# A nanobody against an ankyrin repeat domain-containing protein

The starting design is a 126-residue nanobody that meets its target with all three binding loops, or CDRs. The target is an ankyrin repeat domain-containing protein from Actinomycetota, possibly just one domain of it.

Target sequence: MSASDQLSLTLGPCFAVAVEDRFSPGLTGRTDRDYLSPPQPRDDALTLAALLLDSGADLDGDGPWQRALAGGRRTVRLVETDD

Starting binder: QVQLVESGGGLVQPGGSLRLSCAASGFTYDPDDIVMMGWFRQAPGQGLEAVAAILVGVGPTYYADSVKGRFTISRDNSKNTLYLQMNSLRAEDTAVYYCAAQENGLSWRPEDYDYWGQGTLVTVSS

The predicted pose of the binder on its target:
């Protein structure tokens, strides 16, 4: 595989990591939040998603995945960029 | 009020090492909040470049391709201090390095960061 081919693989389709944090009303004063990462290669996006989920297992697919928060829940998914 | 103060810059020869520190104070956040901190640099006549970023309480999430394998971002939770360990330094690493923080965000883009230090100069020259 040439260096050019490796650059093409690195510049393949990109994904943003989308996060929705939702909290029980009136419980902690915390406000619902939406976050979106910059676009990045799929493997990097999956690594970020796993970190946000505190997951010890490899993630598969594009989500959605969920974890518990204190007084709420986090939902994470990958979103393919418009490009 | 959030304050960031960088230190550890200086003159070093190519192939050398430096460790930058960023003392952070004034953060008020829930442990489940998404807080990103990062190191940015600006070489003479250039724009800001993201160098490395870390998700507070979790770990590193970004390194620029030009620094991968040479630089390591880390954070000491007990001292509330962000570090950048710079090894195998090259002339092109010469820049003012800034510590920055973003409350409630997942970005390593400089325009998305809310709080900035004053910067510390790193000069790599023989």
């Amino acid at each position: 595989m040439s260096a050019s081919d490796q650059l093409s693989l690195t510049l393949g389709p990109c994904f943003a990591v989308a996060v929705e944090d939702r909290f029980s009303p009136g419980l902690t004063g915390r406000t619902d939040r939406d976050y979106l990462s910059p676009p990045q290669p799929r493997d990097d996006a999956l690594t970020l998603a796993a970190l946000l989920l505190d997951s010890g297992a490899d993630l598969d697919g594009d989500g959605p995945w969920q974890r518990a928060l204190a007084g709420g829940r986090r939902t994470v998914r990958l979103v393919e960029t418009d490009d | 009020q959030v304050q960031l103060v960088e230190s550890g810059g200086g003159l070093v020869q190519p192939g050398g090492s430096l460790r930058l520190s960023c003392a952070a104070s004034g953060f008020t956040y829930d442990p489940d909040d998404i807080v990103m901190m990062g190191w940015f640099r600006q070489a003479p006549g250039q724009g800001l470049e993201a160098v490395a970023a870390i998700l507070v309480g979790v770990g590193p999430t970004y390194y620029a391709d030009s620094v991968k394998g040479r630089f390591t971002i880390s954070r000491d939770n007990s001292k509330n201090t962000l570090y950048l360990q710079m090894n195998s330094l090259r002339a092109e690493d010469t820049a003012v390095y800034y510590c920055a923080a973003q409350e409630n965000g997942l970005s390593w883009r400089p325009e998305d960061y809310d709080y900035w230090g004053q910067g510390t100069l790193v000069t790599v020259s023989s």

No binder here has been made or tested; all structures and outcomes are computed. Numbering is sequential along each chain and follows no antibody scheme.

In CDR1, binder D30 and D32 form salt bridges with target R30 and R67 respectively, while binder I34 rests against target Y35, L52 and R74. In CDR2, binder L55, V58 and T61 meet the target's helical leucines L52, L51 and L48. In CDR3, binder N104 touches target R33 and Y35, binder L106 lies against target Y35, S37 and L52, and binder S107, W108 and R109 gather at target P38.

## 1. W108F

With W108F, would the binder be expected to hold the target more firmly?

Prediction: No, less firmly. Binder W108 lies against the target's loop residues P38 and Q40, and the variant cannot be placed reliably. Phenylalanine's smaller ring may cover the proline less well.

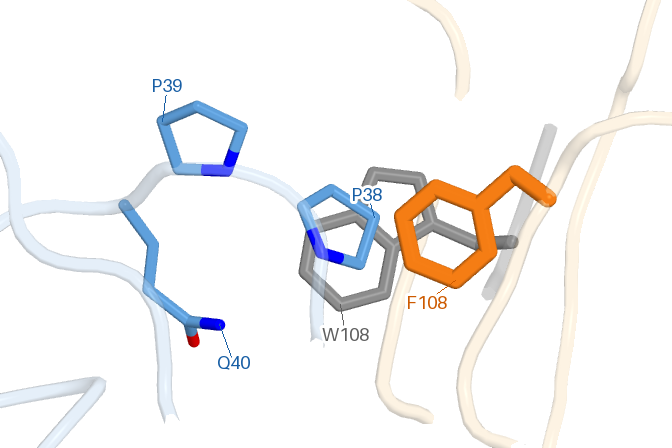
W108F beside target P38, P39 and Q40, with the old side chain gray, the new one orange and target residues blue. These views use one predicted model apiece and draw its polar contacts as dashes; the text goes by what most predictions agree on, which may be fewer bonds.

## 2. S107R

How does S107R change predicted binding?

Prediction: It erodes binding. Binder S107 touches target P38, whereas the arginine variant has no dependable pose. A long, charged side chain may be hard to accommodate there.

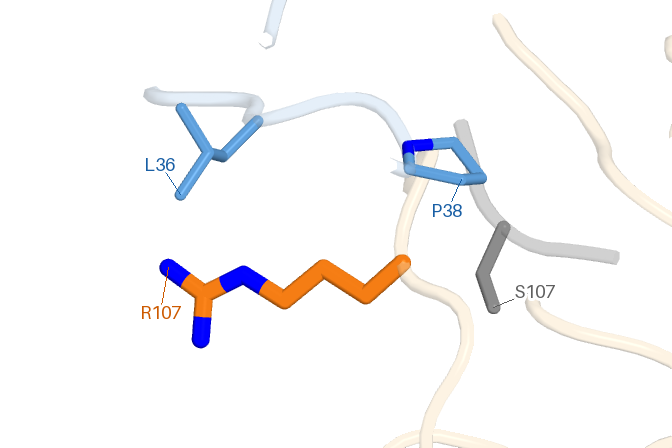
S107R beside target L36 and P38.

## 3. I34Y

Does I34Y strengthen the binder's modelled hold on the target?

Prediction: No, binding gets much weaker. Binder I34 fits among target Y35, L52 and R74, and with tyrosine no convincing complex emerges. A rigid aromatic ring probably suits this space poorly.

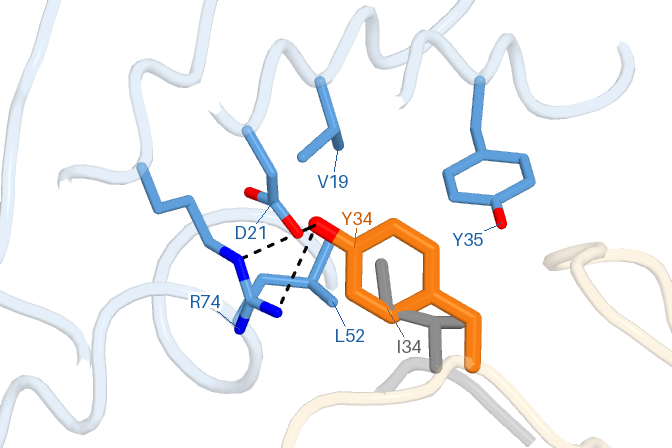
I34Y among target V19, Y35, L52 and R74.

## 4. V58A, L106K and S107I

Would V58A, L106K and S107I together give a firmer predicted hold?

Prediction: No, a far looser one. The variant's placement is uncertain. It shortens the side chain facing target L51, enlarges the one at target P38 and introduces charge where leucine meets target Y35 and L52. Burying lysine could be costly, but the three effects cannot be separated.

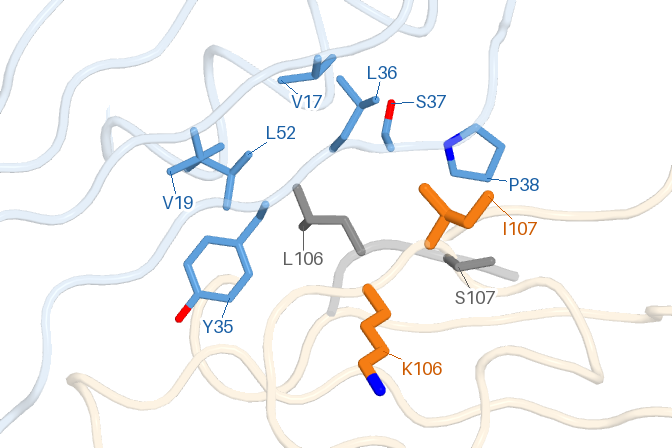
L106K and S107I, laid onto the earlier design's pose, near target Y35, P38 and L52.

## 5. D30Y, I34Q and L55W

What do D30Y, I34Q and L55W do to computed binding?

Prediction: They erode it. The mutations remove an acid paired with target R30, make binder position 34 polar and add bulk beside target L52. Any of these might matter, and no trustworthy pose tells them apart.

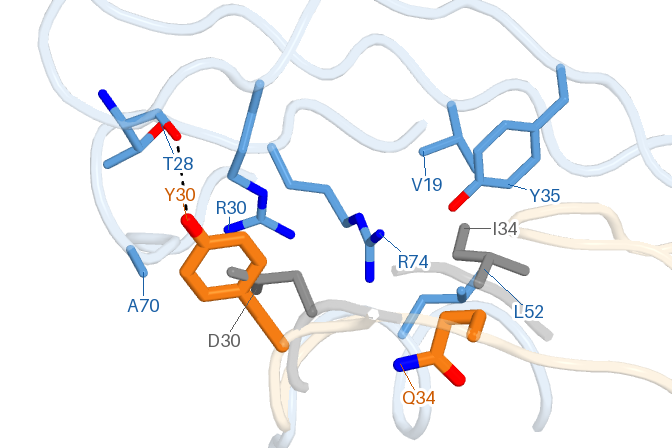
I34Q and D30Y near target R30, Y35, L52 and R74.

## 6. L106V

Is L106V expected to strengthen binding?

Prediction: No, binding gets weaker. Binder L106 reaches target Y35, S37 and L52, while valine leaves the binder's position unresolved. Valine is also hydrophobic, so its shorter reach or earlier branching is the likelier problem.

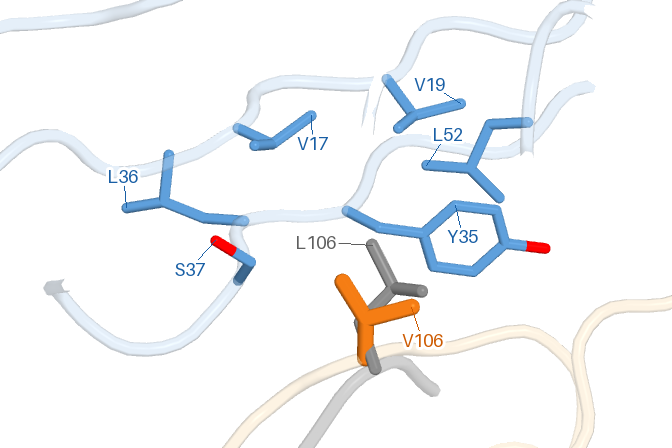
L106V near target Y35, S37 and L52.

## 7. T61S

If the binder carried T61S, would its predicted hold be firmer?

Prediction: No, about as firm as before. Dropping threonine's methyl group ends its steady contact with target L48. The pose shifts: binder P60 meets target L51, and binder L106 leaves target L52. These changes may roughly cancel, and T61S is not kept.

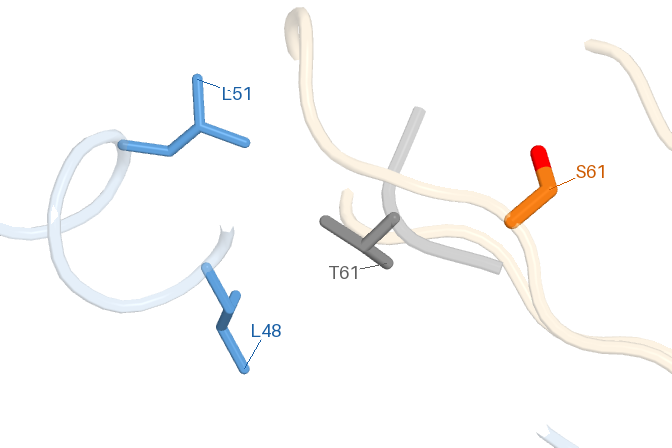
T61S near target L48 and L51.

## 8. G105K

Briefly, how does G105K affect modelled binding?

Prediction: It erodes binding. Binder G105, in CDR3, only grazes target Y35, and the lysine variant has no clear placement. The loop may need glycine's small size or backbone freedom.

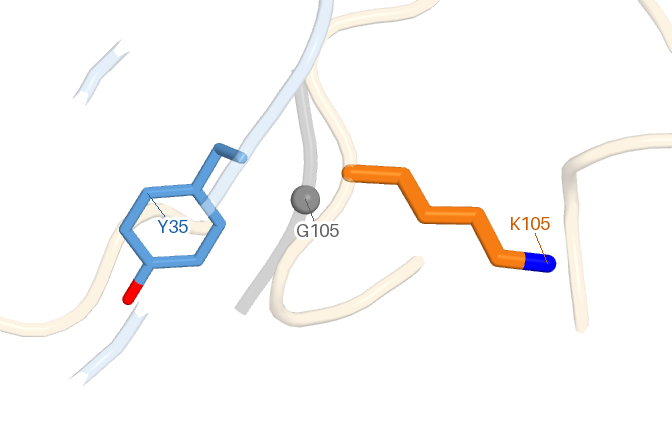
G105K beside target Y35.

## 9. E103L

Does E103L strengthen the predicted hold?

Prediction: Yes, it strengthens binding, and this variant replaces the start as the running best. Neither residue at this CDR3 position steadily touches the target, so the contacts do not explain the gain.

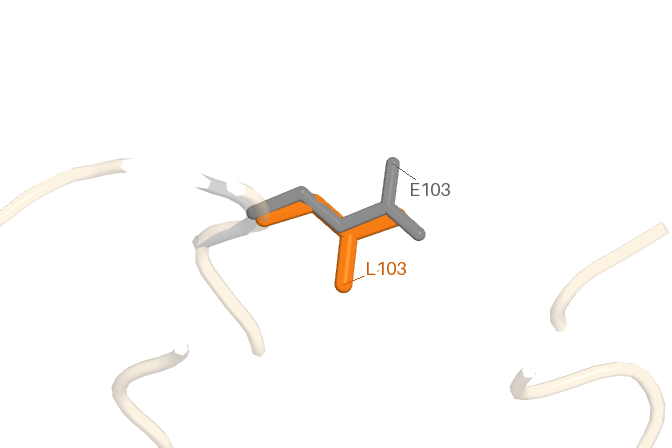
E103L, with no target residue close enough to be drawn.

## 10. L106Q

With L106Q added, would the running best be expected to hold more firmly?

Prediction: No, far less firmly. In the running best, binder L106 contacts target Y35, S37, L48 and L52. Glutamine is similar in size yet yields no reliable complex, suggesting that this largely hydrophobic patch disfavors a polar amide.

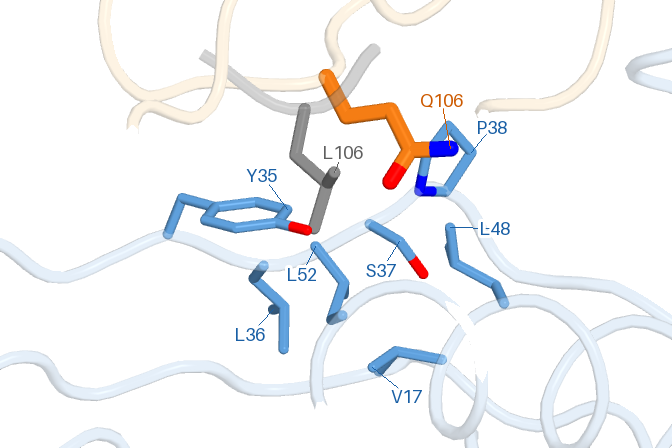
L106Q among target Y35, S37, L48 and L52.

## 11. L55F, L106I and S107L

How do L55F, L106I and S107L change predicted binding?

Prediction: They erode it severely. Both replaced binder leucines touch target L52, and the variant cannot be positioned with confidence. All three new residues are hydrophobic, so shape probably matters too, though no single mutation can be blamed.

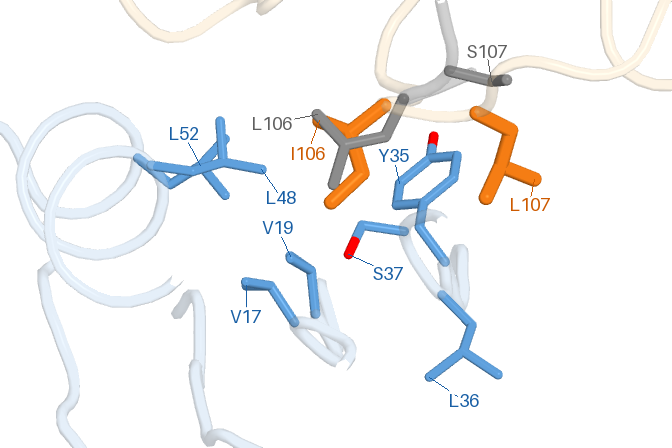
L106I and S107L near target Y35, L36, S37 and L52.

## 12. L106M

Does L106M strengthen computed binding?

Prediction: No, binding stays roughly level, and the running best is unchanged. Binder M106 keeps target Y35, S37 and L52, trading target L48 for V19 and L36. As the pose shifts, binder Y62 gains target P38, while binder D32, L55 and T61 lose target A70, L52 and L48 respectively. Flexible, nonpolar methionine seems a workable substitute.

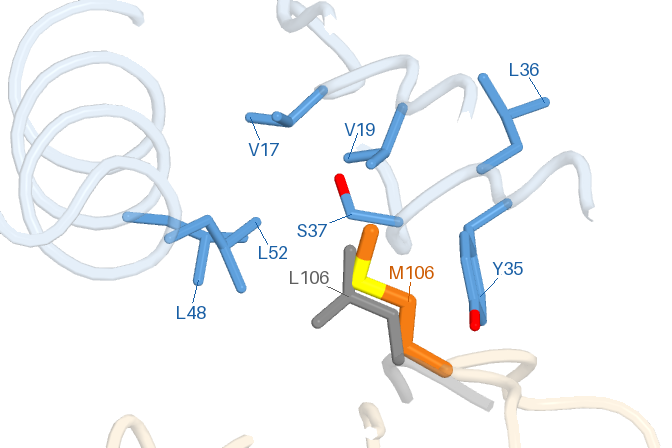
L106M among target V19, Y35, L36, S37 and L52.

## 13. N104F

Would N104F give the binder a firmer modelled hold?

Prediction: Yes, a firmer one, and N104F joins E103L in the running best. Binder N104 hydrogen-bonds to target R33 and Y35. Phenylalanine gives up both bonds but still lies against the arginine. Its broad ring may pack well there and cost less to remove from water than an amide.

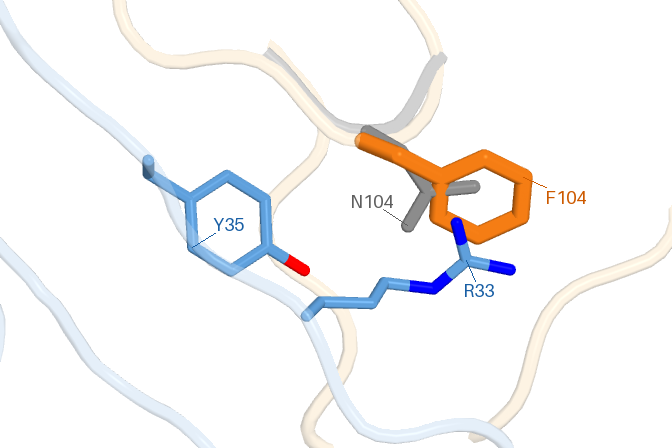
N104F beside target R33 and Y35.

## 14. L106A

In short, what does L106A do to predicted binding?

Prediction: It erodes binding sharply. Binder L106 spans target Y35, S37, L48 and L52, and the alanine variant finds no credible pose. A lone methyl group presumably leaves this patch unfilled, extending the trend seen with valine.

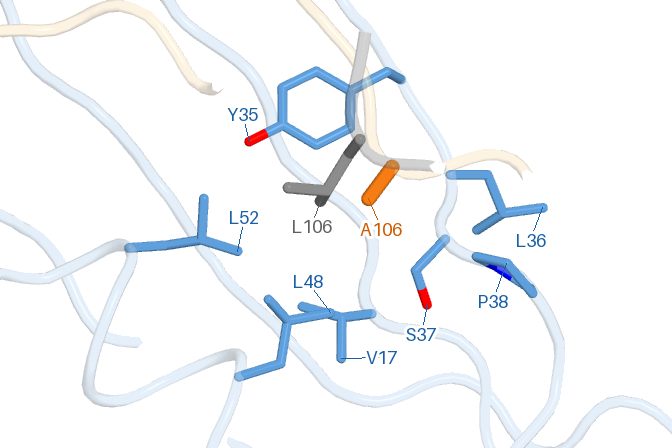
L106A among target Y35, S37, L48 and L52.

## 15. D33N, F104T and L106F

Are D33N, F104T and L106F expected to strengthen the hold?

Prediction: No, binding gets much weaker. Binder D33, in CDR1, loses the charge that pairs it with target R30. The other mutations remove the ring at target R33 and add one near target Y35 and L52. The resulting pose is uncertain, as is each mutation's share.

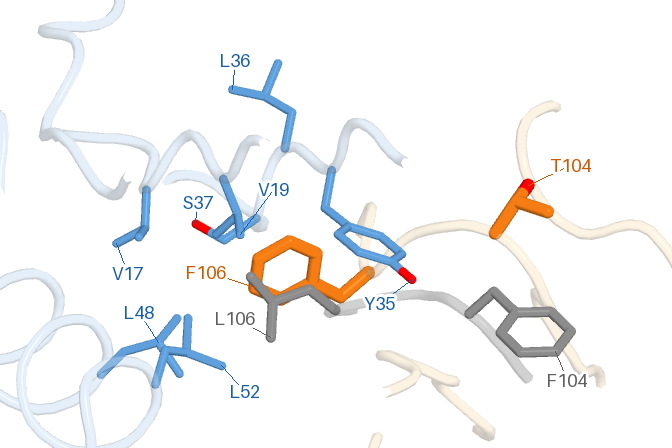
L106F and F104T near target Y35, S37, L48 and L52.

## 16. I34F

If the binder carried I34F, would its computed hold be firmer?

Prediction: No, far less firm. Binder F34 retains target Y35, L52 and R74 but loses isoleucine's contact with target V19. Binder L55 leaves target L52 and binder L106 leaves target L48, although binder D33 gains a salt bridge with target R33. The ring appears to disturb neighboring packing, which could also explain I34Y.

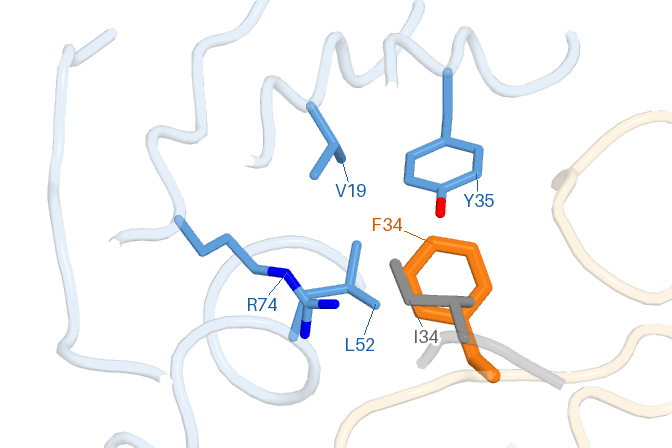
I34F among target V19, Y35, L52 and R74.

## 17. L55I, P60V and L106M

How do L55I, P60V and L106M alter modelled binding?

Prediction: They boost it, and all three enter the running best. In CDR2, binder position 55 moves from target L52 to L48, and position 60 goes from brushing target L51 to resting on L48 as well. Binder M106 gives up that leucine and covers target Y35, L36, S37 and L52.

Elsewhere, binder Y62 gains target P38 and a hydrogen bond to target Q40, while binder S107 and W108 lose those two residues respectively. Binder D32 exchanges its hydrogen bond to target A70's backbone for a salt bridge with target R30. Since L106M alone is about neutral in an earlier background, the CDR2 mutations may complement it by covering target L48.

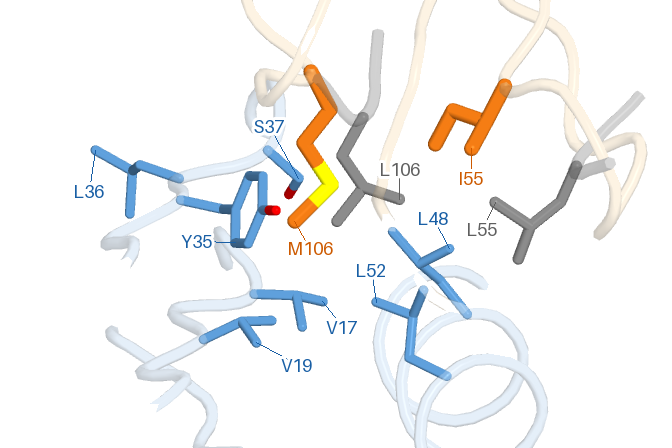
L106M and L55I near target Y35, L36, L48 and L52.

## 18. I34L, F104E and W108L

Do I34L, F104E and W108L strengthen predicted binding?

Prediction: No, binding gets weaker, and the running best stands. Binder L34 keeps target Y35 and L52 but loses V19 and R74. Binder L108 still touches target P38. Binder E104 gains a salt bridge with target R33, while binder D32 loses its own with target R30. The new charge pair apparently cannot offset the combined losses.

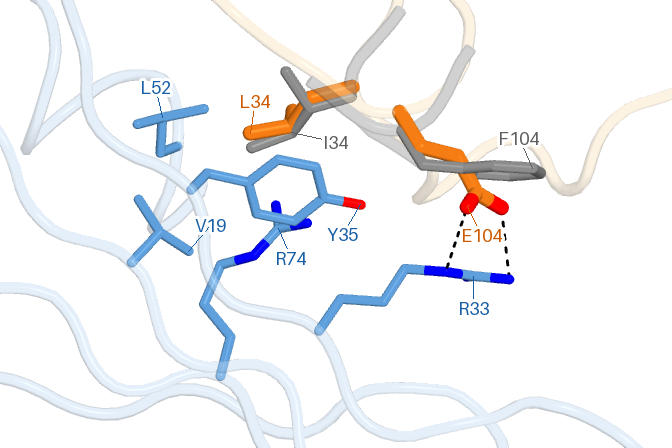
I34L and F104E near target V19, R33, Y35, L52 and R74.

## The resulting design

The best design overall is variant 17, carrying L55I, P60V, E103L, N104F and L106M. It is predicted to bind far better than the start, with a confidently modelled interface.

Final sequence: QVQLVESGGGLVQPGGSLRLSCAASGFTYDPDDIVMMGWFRQAPGQGLEAVAAIIVGVGVTYYADSVKGRFTISRDNSKNTLYLQMNSLRAEDTAVYYCAAQLFGMSWRPEDYDYWGQGTLVTVSS

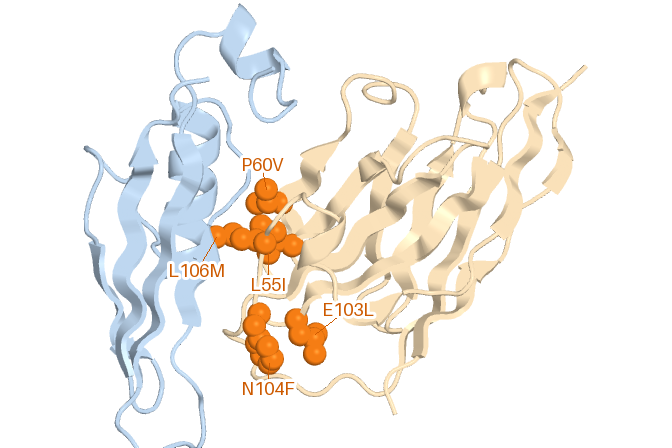
The final complex, with the target pale blue, the binder pale orange and side chains that differ from the start as orange spheres.

## What this target wants from a binder

The predictions favor well-fitted, nonaromatic hydrophobic side chains around target Y35 and L52: isoleucine at binder position 34, and leucine or methionine at 106. Methionine does best alongside binder I55 and V60, which cover target L48, though those two are only tried as a set. Phenylalanine at binder position 104 is favored against target R33, as is leucine at 103, for reasons the contacts do not reveal.

Around this core, the best model sets binder D30, D32 and D33 against target R30, binder V58 against target L51, and the aromatic binder residues Y62 and W108 against target P38.

In the binder, the predictions discourage aromatic rings at 34, short or polar side chains at 106, lysine at 105, arginine at 107 and a smaller ring at 108.